Designing an antibody Fv against a phage protein

The target is a phage protein from a Gammaproteobacteria bacterium: MKYTFKAIKYSRNVNLFENSYSDHEAAMQAAFAYVDLYVDNNKAIEELVKTAIKGGTDTSLSFTHDDTTFIIEPENNLQ

We start from this antibody Fv: VH: QVQLVQSGPEVKKPGTSMKISCKASGFTDTWSRFQWVRQARGQRLEWIGWIKLNSGTTNYAQKFQERVTITRDMSTSTAYMELSSLRSEDTAVYYCAARLSSDGHVDYWGQGTLVTVSS VL: DIQMTQSPSSLSASVGDRVTITCRASQSNNGFVNWYQQKPGRAPKLLIYAANKRASGVPSRFSGSGSGTDFTLTISSLQPEDFATYYCQQIYYRTFTFGQGTKLEIK

The predicted pose of the binder on its target:
């Protein structure tokens, strides 16, 4: 099952990043890489880790930091 | 208005060091990461390294690892790049580039600093 | 350090042509690839980020695609101002490696 990772600013209607990955772990790795690259704030990484632990390996995940919402979700719900 | 302003051109002798600066102005929110890139005349872009402003964490291209130091001063929103043991092949235009953490995908580039290494 | 190999090194084309430039990473980078345009004497200008997203103000004739290790910049109908050198850059593995560049010249 493929998963999408997105970074979106809903308040400005801007899709900053979106890509498709072969599984949940690959999407999570992309999320960590994105936050490390573009968000110079350890709290954003801590929130991502907490969300991943709480959600497990097969679930949709989301969290918002600094007006940016980070989403991992299965593609079969996207069409 | 946001801009990156680099220090002026330098002429150096082989074996010495140079240190150039890149000051971010116009927007005082956090910058996520500064990178340094150089280009000798007629040659390709060459990545040197980056620094995260908040943590001070750096990473350097393997080629420069033993000669480069990248630092920052948070109070002035300025990044610095120092290259030691200069050689004639270090003659190049040195660019800094940075992005605003709030925008994520808007890159800003400095005007470039020509460093000439000659005897 | 991760290698980025661009192809071709140079390219001659006419106004109105469709041009494709490719970049191959030595390892998968999960789509963390930028494309830049550089004109002589100027700093590079970001065209494409995240392999396929246009930067602000970039004309729609520029598009990016690719995944894994293979990435492509396409200019759908060349304009006179598009003659420049183009670079890919990967930014996934904490080193921000550039390709060697592709010089696009007028035919």
């Amino acid at each position: 099952m493929k998963y999408t990772f997105k970074a979106i600013k809903y308040s400005r209607n801007v899709n900053l990043f979106e890509n498709s990955y072969s599984d949940h772990e690959a999407a999570m790795q992309a999320a960590f890489a994105y936050v490390d690259l573009y968000v110079d704030n350890n709290k954003a990484i801590e929130e991502l880790v907490k969300t991943a632990i709480k959600g497990g390996t097969d679930t949709s995940l989301s969290f918002t930091h600094d007006d940016t919402t980070f989403i991992i979700e299965p593609e079969n719900n996207l069409q | 208005q946001v801009q990156l302003v680099q220090s002026g051109p330098e002429v150096k002798k082989p074996g010495t060091s140079m240190k150039i600066s890149c000051k971010a102005s116009g927007f005082t929110d956090t910058w996520s990461r500064f990178q340094w890139v150089r280009q000798a005349r007629g040659q390709r872009l060459e990545w040197i390294g980056w620094i995260k402003l908040n943590s001070g964490t750096t990473n350097y291209a393997q080629k420069f690892q033993e000669r480069v130091t990248i630092t920052r001063d948070m109070s002035t929103s300025t990044a610095y790049m120092e290259l030691s043991s200069l050689r004639s092949e270090d003659t190049a235009v040195y660019y800094c580039a940075a992005r605003l953490s709030s925008d994520g995908h808007v890159d800003y580039w400095g005007q470039g600093t020509l460093v000439t290494v000659s005897s | 350090d991760i290698q980025m190999t661009q192809s071709p090194s140079s390219l001659s084309a006419s106004v109105g042509d469709r041009v494709t430039i490719t970049c191959r990473a030595s390892q998968s980078n999960n789509g963390f690839v930028n494309w830049y345009q550089q004109k002589p004497g100027r700093a590079p200008k970001l065209l494409i980020y995240a392999a396929n997203k246009r930067a602000s103000g970039v004309p729609s004739r520029f598009s990016g695609s690719g995944s894994g290790t293979d990435f492509t910049l396409t200019i759908s109908s060349l304009q006179p101002e598009d003659f420049a050198t183009y670079y890919c850059q990967q930014i996934y593995y904490r080193t921000f490696t550039f390709g060697q560049g592709t010089k696009l010249e007028i035919k």

The site combines a helical face, which carries Ala30, Ala33, Tyr34, Leu37 and Tyr38, with a strand running from Asn15 to Tyr21. The acidic Asp36 and Asp40 lie toward the end of the helix. Antibody residues take the prefix H: or L: for the heavy or light chain and are numbered sequentially along each. Residues without a prefix belong to the target.

At the outset, L:Phe32 lies against the helix and Phe17, while H:Arg33 and H:Lys52 form salt bridges with Asp36. Each design is made from the best one so far, which we call the parent. Every structure here, and every rise, fall or lack of change in binding, is computed rather than measured.

1. We begin with H:Lys52Asn/L:Ile91Met, and computed binding goes down. In the parent, the CDR-H2 lysine pairs with Asp36 and rests against Asp40, and the CDR-L3 isoleucine meets Leu37. The variant has no reliable pose, so its contacts are unknown. Losing a positive charge beside two acids is a plausible cause, though the mutations are not separated here.

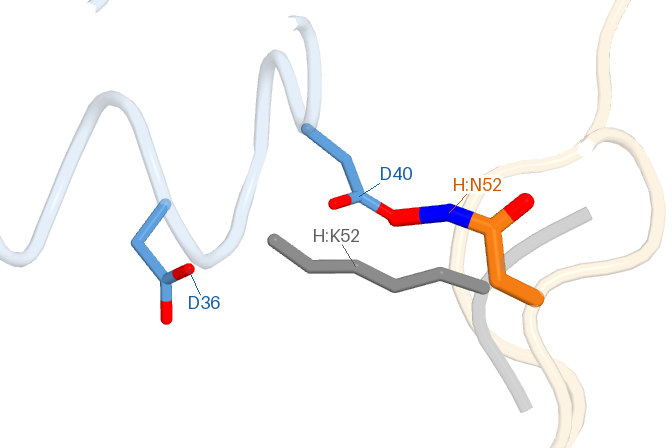
H:Lys52Asn beside Asp36 and Asp40, with the old side chain gray, the new one orange and target residues blue. Only one of the repeated predictions is pictured each time, with dashes for its possible hydrogen bonds; the text counts only contacts that most of the models share.

2. With H:Lys52Val/L:Lys53Ala, computed binding also goes down, and the placement of the antibody is uncertain. Valine cannot keep the salt bridge to Asp36. Alanine in CDR-L2 lacks the side chain that hydrogen-bonds to Asn15 and lies along Phe17. Either loss could matter.

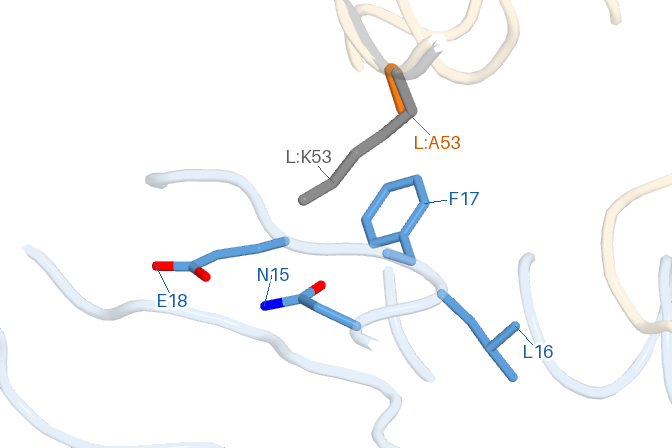
L:Lys53Ala, overlaid on the parent's pose, with Asn15, Leu16, Phe17 and Glu18.

3. Next comes H:Ser55Thr/L:Phe32Asn/L:Arg94Ile, for which computed binding goes down sharply. H:Ser55 and L:Arg94 have no lasting contact in the parent, whereas L:Phe32 in CDR-L1 touches Phe17, Ala30, Ala33, Tyr34, Leu37 and Tyr38. There is no dependable structure to inspect, but a small polar amide seems a poor substitute for a ring in such hydrophobic surroundings.

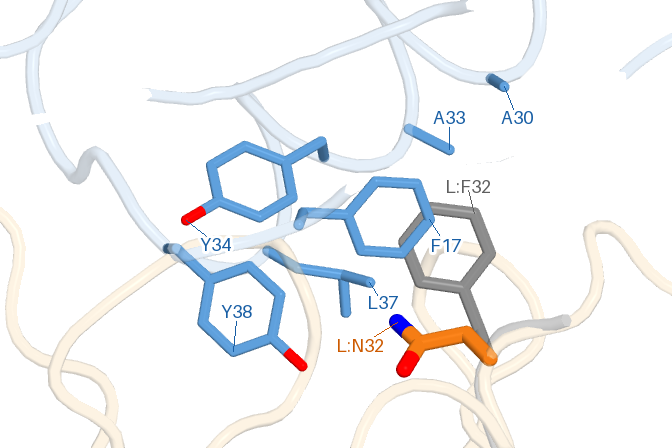
L:Phe32Asn, overlaid on the parent's pose, among Phe17, Ala30, Ala33, Tyr34, Leu37 and Tyr38.

4. H:Ser32Gly/H:Gly104Asp leaves computed binding about level. The CDR-H1 serine only grazes Asp40, and glycine gives up that touch. In CDR-H3, the aspartate brushes Leu16 where the glycine brushes Tyr38. Little is gained or lost, and we keep the parent.

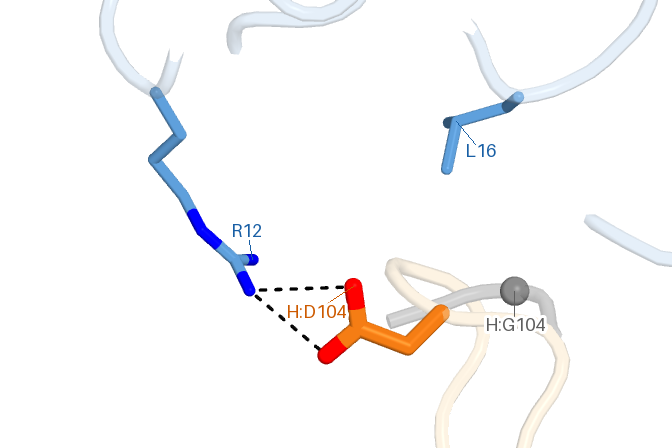
H:Gly104Asp with Arg12 and Leu16.

5. For H:Asp103Phe/L:Phe96Tyr, computed binding goes down. The first mutation removes the CDR-H3 acid that pairs with Arg12, and the second adds a hydroxyl to a CDR-L3 ring lying against Leu37. A broken salt bridge or a polar group beside leucine could each be costly, and no trustworthy pose emerges to help us choose.

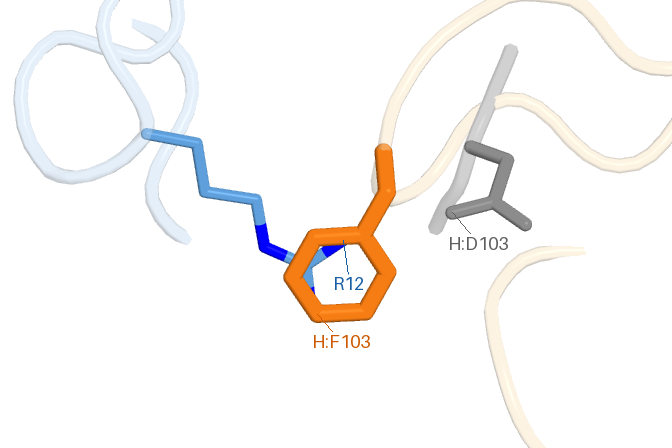
H:Asp103Phe, overlaid on the parent's pose, near Arg12.

6. L:Gly31Arg/L:Tyr92Arg sends computed binding down. In the parent, the CDR-L1 glycine skims Phe17 and Asn19, and the CDR-L3 tyrosine covers Ala33. The new arrangement is unresolved, but long, charged side chains may be hard to accommodate at this largely nonpolar surface.

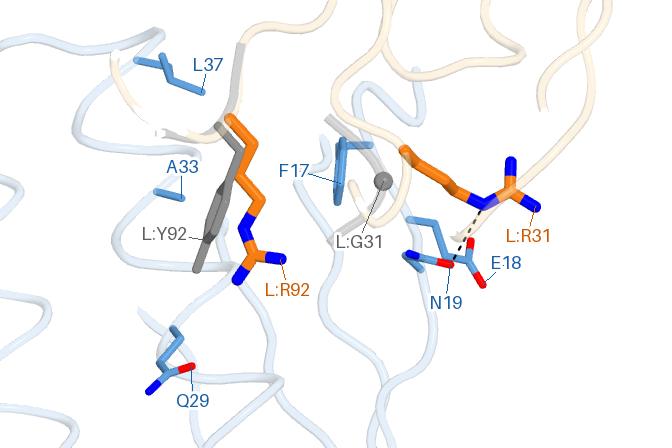
L:Gly31Arg/L:Tyr92Arg with Phe17, Glu18, Asn19, Gln29, Ala33 and Leu37.

7. With H:Asn54Arg/L:Ile91Met/L:Arg94Phe, computed binding hardly moves, so the starting antibody remains the parent. The hydrogen bond from H:Asn54 to the Asp40 backbone disappears, methionine meets Leu37 as isoleucine does, and L:Phe94 finds no steady partner. Because the methionine is tolerated here, the lost lysine becomes the likelier explanation for design 1.

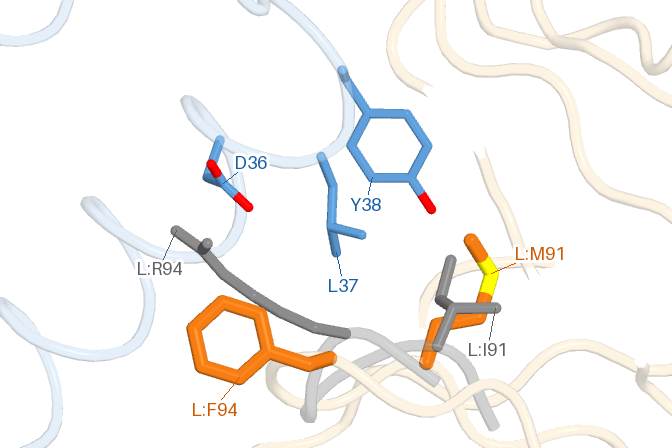
L:Ile91Met/L:Arg94Phe with Asp36, Leu37 and Tyr38.

8. Now take H:Asp103Glu/H:Gly104Pro, in CDR-H3: computed binding goes up. The longer acid keeps the salt bridge to Arg12, and proline settles against Leu16 and Tyr38, where glycine offers almost nothing. Nearby, H:Ser101 hydrogen-bonds to the Val39 backbone, H:Ser102 pairs backbone to backbone with Tyr38, and L:Tyr49 meets Leu16. Proline may both add nonpolar surface and stiffen the loop, although we cannot separate its share from the glutamate's. This design becomes the parent.

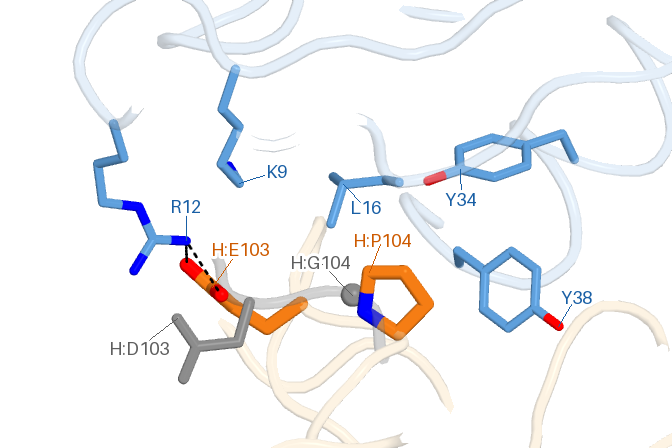
H:Asp103Glu/H:Gly104Pro with Lys9, Arg12, Leu16, Tyr34 and Tyr38.

9. On adding H:Ser55Thr/H:Arg99Phe/L:Asn30Tyr, we see computed binding go up again. L:Tyr30 retains the asparagine's backbone hydrogen bond and packing with Tyr21, and it also reaches Ala26, Gln29 and Ala30, spanning strand and helix. H:Phe99 in CDR-H3 offers Tyr38 a ring in place of a charged side chain, while H:Thr55 stays off the target.

Elsewhere, L:Asn52 gains a hydrogen bond to the Glu18 backbone, L:Gly66 to Asn19, and H:Ser32 to the Leu37 backbone. Some contacts lapse, including that of H:Ser101 with Val39. The broader aromatic packing is an attractive explanation, but no mutation is tested alone. All three pass into the new parent.

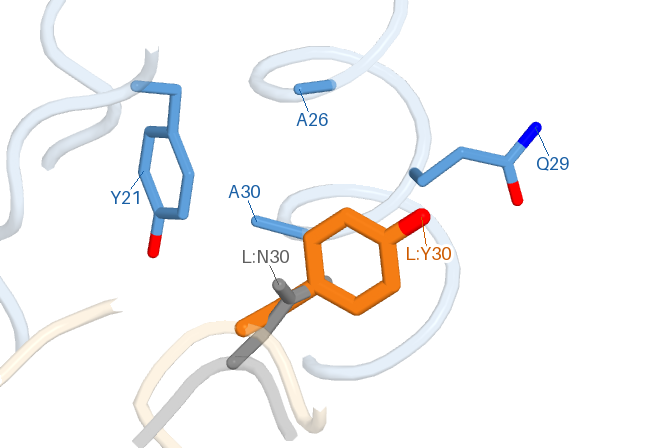
L:Asn30Tyr with Tyr21, Ala26, Gln29 and Ala30.

10. H:Thr30Arg/L:Phe32Ile takes computed binding far down. The CDR-H1 mutation gives up only a faint touch on Asp40. The isoleucine keeps Ala33 and Tyr34 and picks up Tyr38, but it loses Phe17, Ala30 and Leu37. H:Pro104 also leaves Leu16, and L:Tyr30 no longer packs against Tyr21. Hydrophobicity alone seems insufficient here, perhaps because a branched side chain cannot cover what a flat ring does.

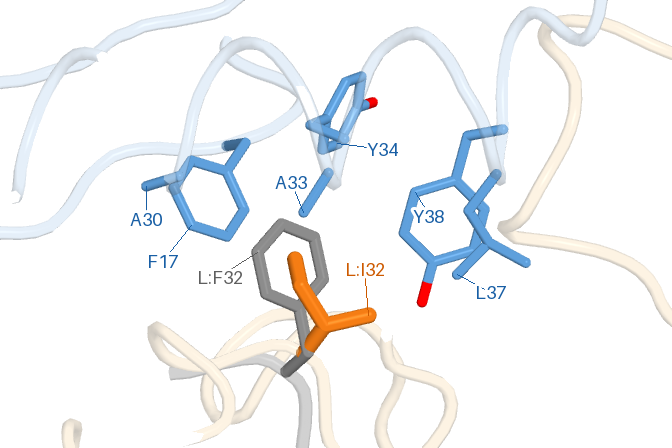
L:Phe32Ile among Phe17, Ala30, Ala33, Tyr34, Leu37 and Tyr38.

11. After H:Asp29Ser/H:Ser101Leu, computed binding is essentially unchanged. Neither residue at H:29 engages the target. In CDR-H3, leucine leans on Tyr38, where serine only skims Tyr38 and Asp40. The added contact brings no clear benefit in this pairing, and the parent stands.

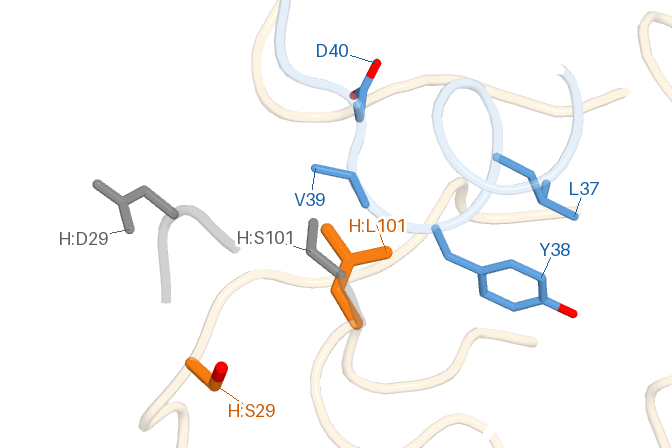
H:Asp29Ser/H:Ser101Leu with Leu37, Tyr38, Val39 and Asp40.

12. With H:Ser32Leu/L:Gly31Asp, computed binding goes down steeply, and the model finds no convincing pose. The parent's serine hydrogen-bonds to the Leu37 backbone, and leucine is both bulkier and without a hydroxyl. Aspartate puts a charge where glycine sits close to Phe17 and Asn19. Crowding at either position could be responsible.

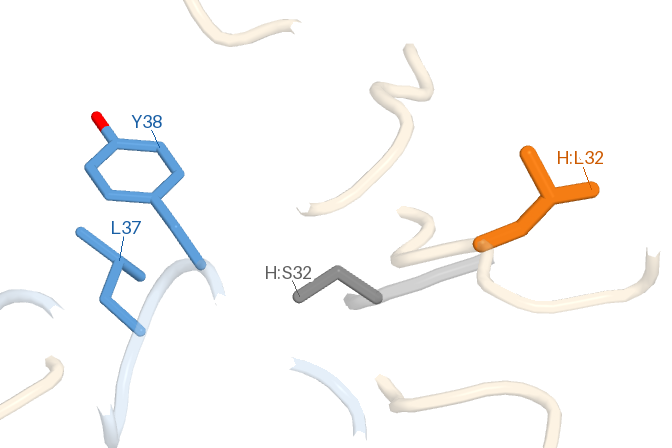
H:Ser32Leu beside Leu37 and Tyr38.

13. The pair H:Arg33Glu/L:Tyr30Val brings computed binding down by a wide margin. The CDR-H1 arginine holds Asp36 by a salt bridge and a hydrogen bond to its backbone, and it lies against Leu37. Glutamate scarcely reaches either residue, and the H:Lys52 salt bridge goes too. Valine retains only Ala30 from the tyrosine's footprint. CDR-H2 makes new hydrogen bonds to Asp36 and Asp40, but these apparently cannot offset the likely charge repulsion and the lost packing.

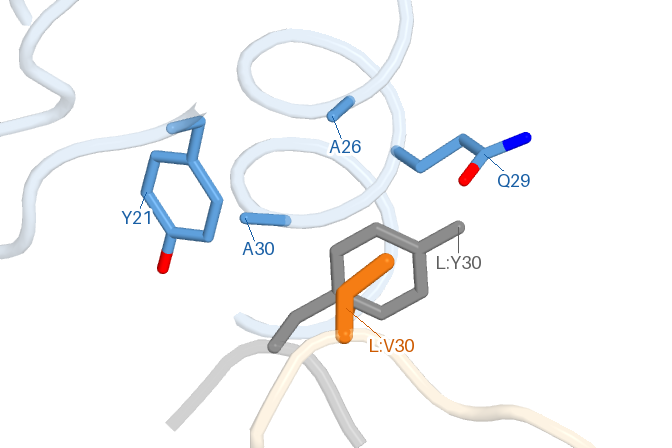
L:Tyr30Val with Tyr21, Ala26, Gln29 and Ala30.

14. For L:Gly31Ser/L:Tyr92Gly, computed binding goes a long way down. Glycine removes the ring that covers Ala33, and serine adds a side chain near Phe17 and Asn19. The resulting complex is too uncertain to read. These positions also change together in design 6, so we still cannot divide the effect between them.

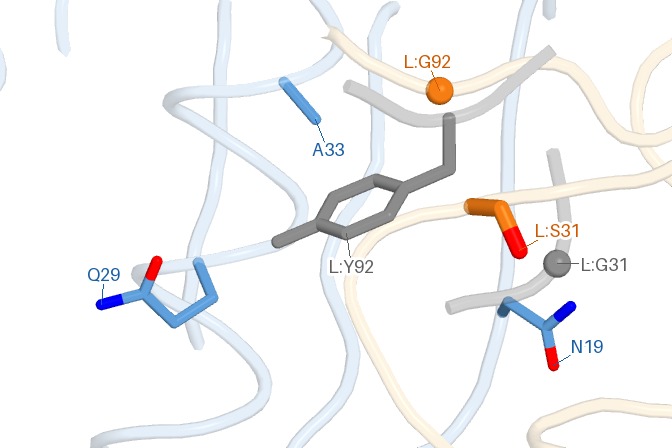
L:Gly31Ser/L:Tyr92Gly, overlaid on the parent's pose, with Asn19, Gln29 and Ala33.

15. We turn to L:Phe32Leu/L:Lys53Arg, and computed binding goes down. Of the phenylalanine's partners, leucine keeps only Ala33. The arginine stays on the strand, hydrogen-bonding to the Asn15 backbone and adding Leu16 to the lysine's packing with Asn15 and Phe17. H:Ser32 and H:Ser102 lose their hydrogen bonds to the helix. Taken with designs 3 and 10, this points to the missing ring as the probable cause.

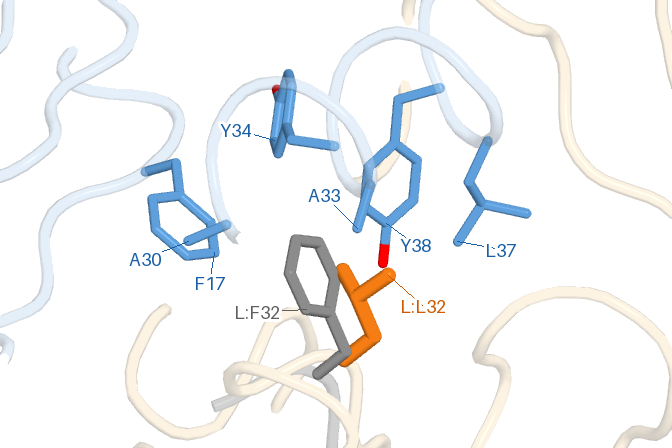
L:Phe32Leu among Phe17, Ala30, Ala33, Tyr34, Leu37 and Tyr38.

16. With H:Ser101Leu/L:Ile91Met, computed binding goes up. In place of the serine's glancing contacts, leucine now lies along Tyr38, Val39 and Asp40. Methionine touches Leu37 more lightly than isoleucine does, and H:Phe99 gains contact there. H:Arg33 keeps its salt bridge but loses its other contacts, and H:Ser32 loses its hydrogen bond.

Each mutation has appeared in a neutral design with other partners, the methionine in design 7 and the leucine in design 11. Together they may let CDR-H3 fit more closely over the end of the helix. Both are carried into the new parent.

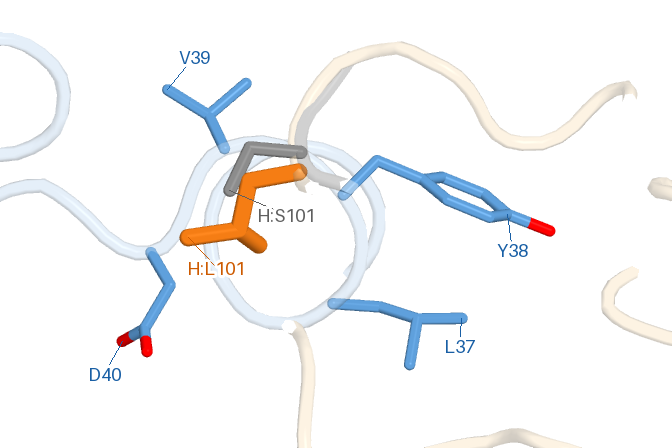
H:Ser101Leu with Leu37, Tyr38, Val39 and Asp40.

17. H:Trp31Ser/L:Arg94Tyr drives computed binding sharply down. Neither original residue has a steady contact with the target, nor does the serine, and the tyrosine merely brushes Asp36. Elsewhere, L:Phe32 gains Leu37, while H:Lys52 loses its salt bridge to Asp36. Contacts at the mutated positions do not explain so large a drop. Since design 7 tolerates a ring at L:94, one guess is that the tryptophan supports the shape of the heavy-chain loops.

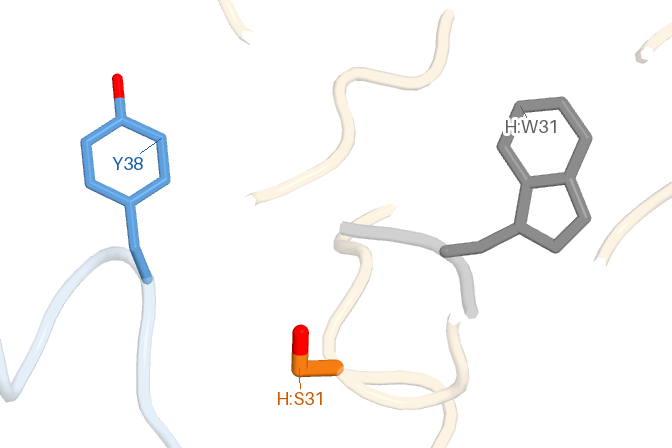
H:Trp31Ser with Tyr38, the parent overlaid on the variant's pose.

The best overall is design 16, with computed binding far above the start and a confidently predicted interface. It carries H:Ser55Thr/H:Arg99Phe/H:Ser101Leu/H:Asp103Glu/H:Gly104Pro/L:Asn30Tyr/L:Ile91Met.

Here is its sequence: VH: QVQLVQSGPEVKKPGTSMKISCKASGFTDTWSRFQWVRQARGQRLEWIGWIKLNTGTTNYAQKFQERVTITRDMSTSTAYMELSSLRSEDTAVYYCAAFLLSEPHVDYWGQGTLVTVSS VL: DIQMTQSPSSLSASVGDRVTITCRASQSNYGFVNWYQQKPGRAPKLLIYAANKRASGVPSRFSGSGSGTDFTLTISSLQPEDFATYYCQQMYYRTFTFGQGTKLEIK

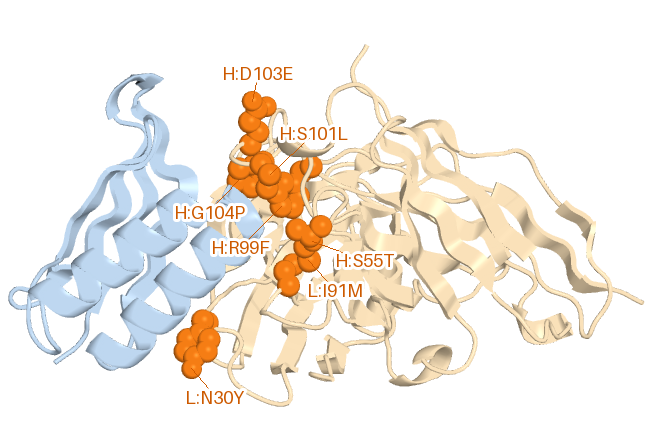
The whole final complex, with the target pale blue, the antibody pale orange and the side chains that differ from the start as orange spheres.

So what does this target want? Because the mutations come in groups, our reading of any one position is an inference. The predictions favor aromatic rings across the helix and its neighboring strand, most clearly L:Phe32, along with L:Tyr30 and L:Tyr92. Around Leu37 and Tyr38 they favor nonpolar packing from H:Phe99, H:Pro104 and L:Phe96, and from H:Leu101 when it is paired with L:Met91.

Around that core, they favor complementary charges: H:Arg33 and H:Lys52 toward Asp36, with the lysine also reaching Asp40. An acid at H:103 may help near Arg12, although that salt bridge is not among the final contacts. The strand is held by hydrogen bonds, many to its backbone, from L:Asn52, L:Lys53 and the framework residues L:Tyr49, L:Gly66 and L:Ser67.

The predictions argue against trading the light-chain rings for smaller or charged side chains, and against removing or reversing the positive charges near Asp36. They also suggest caution in enlarging L:Gly31 or H:Ser32, and in replacing H:Trp31, even though it makes no steady contact with the target.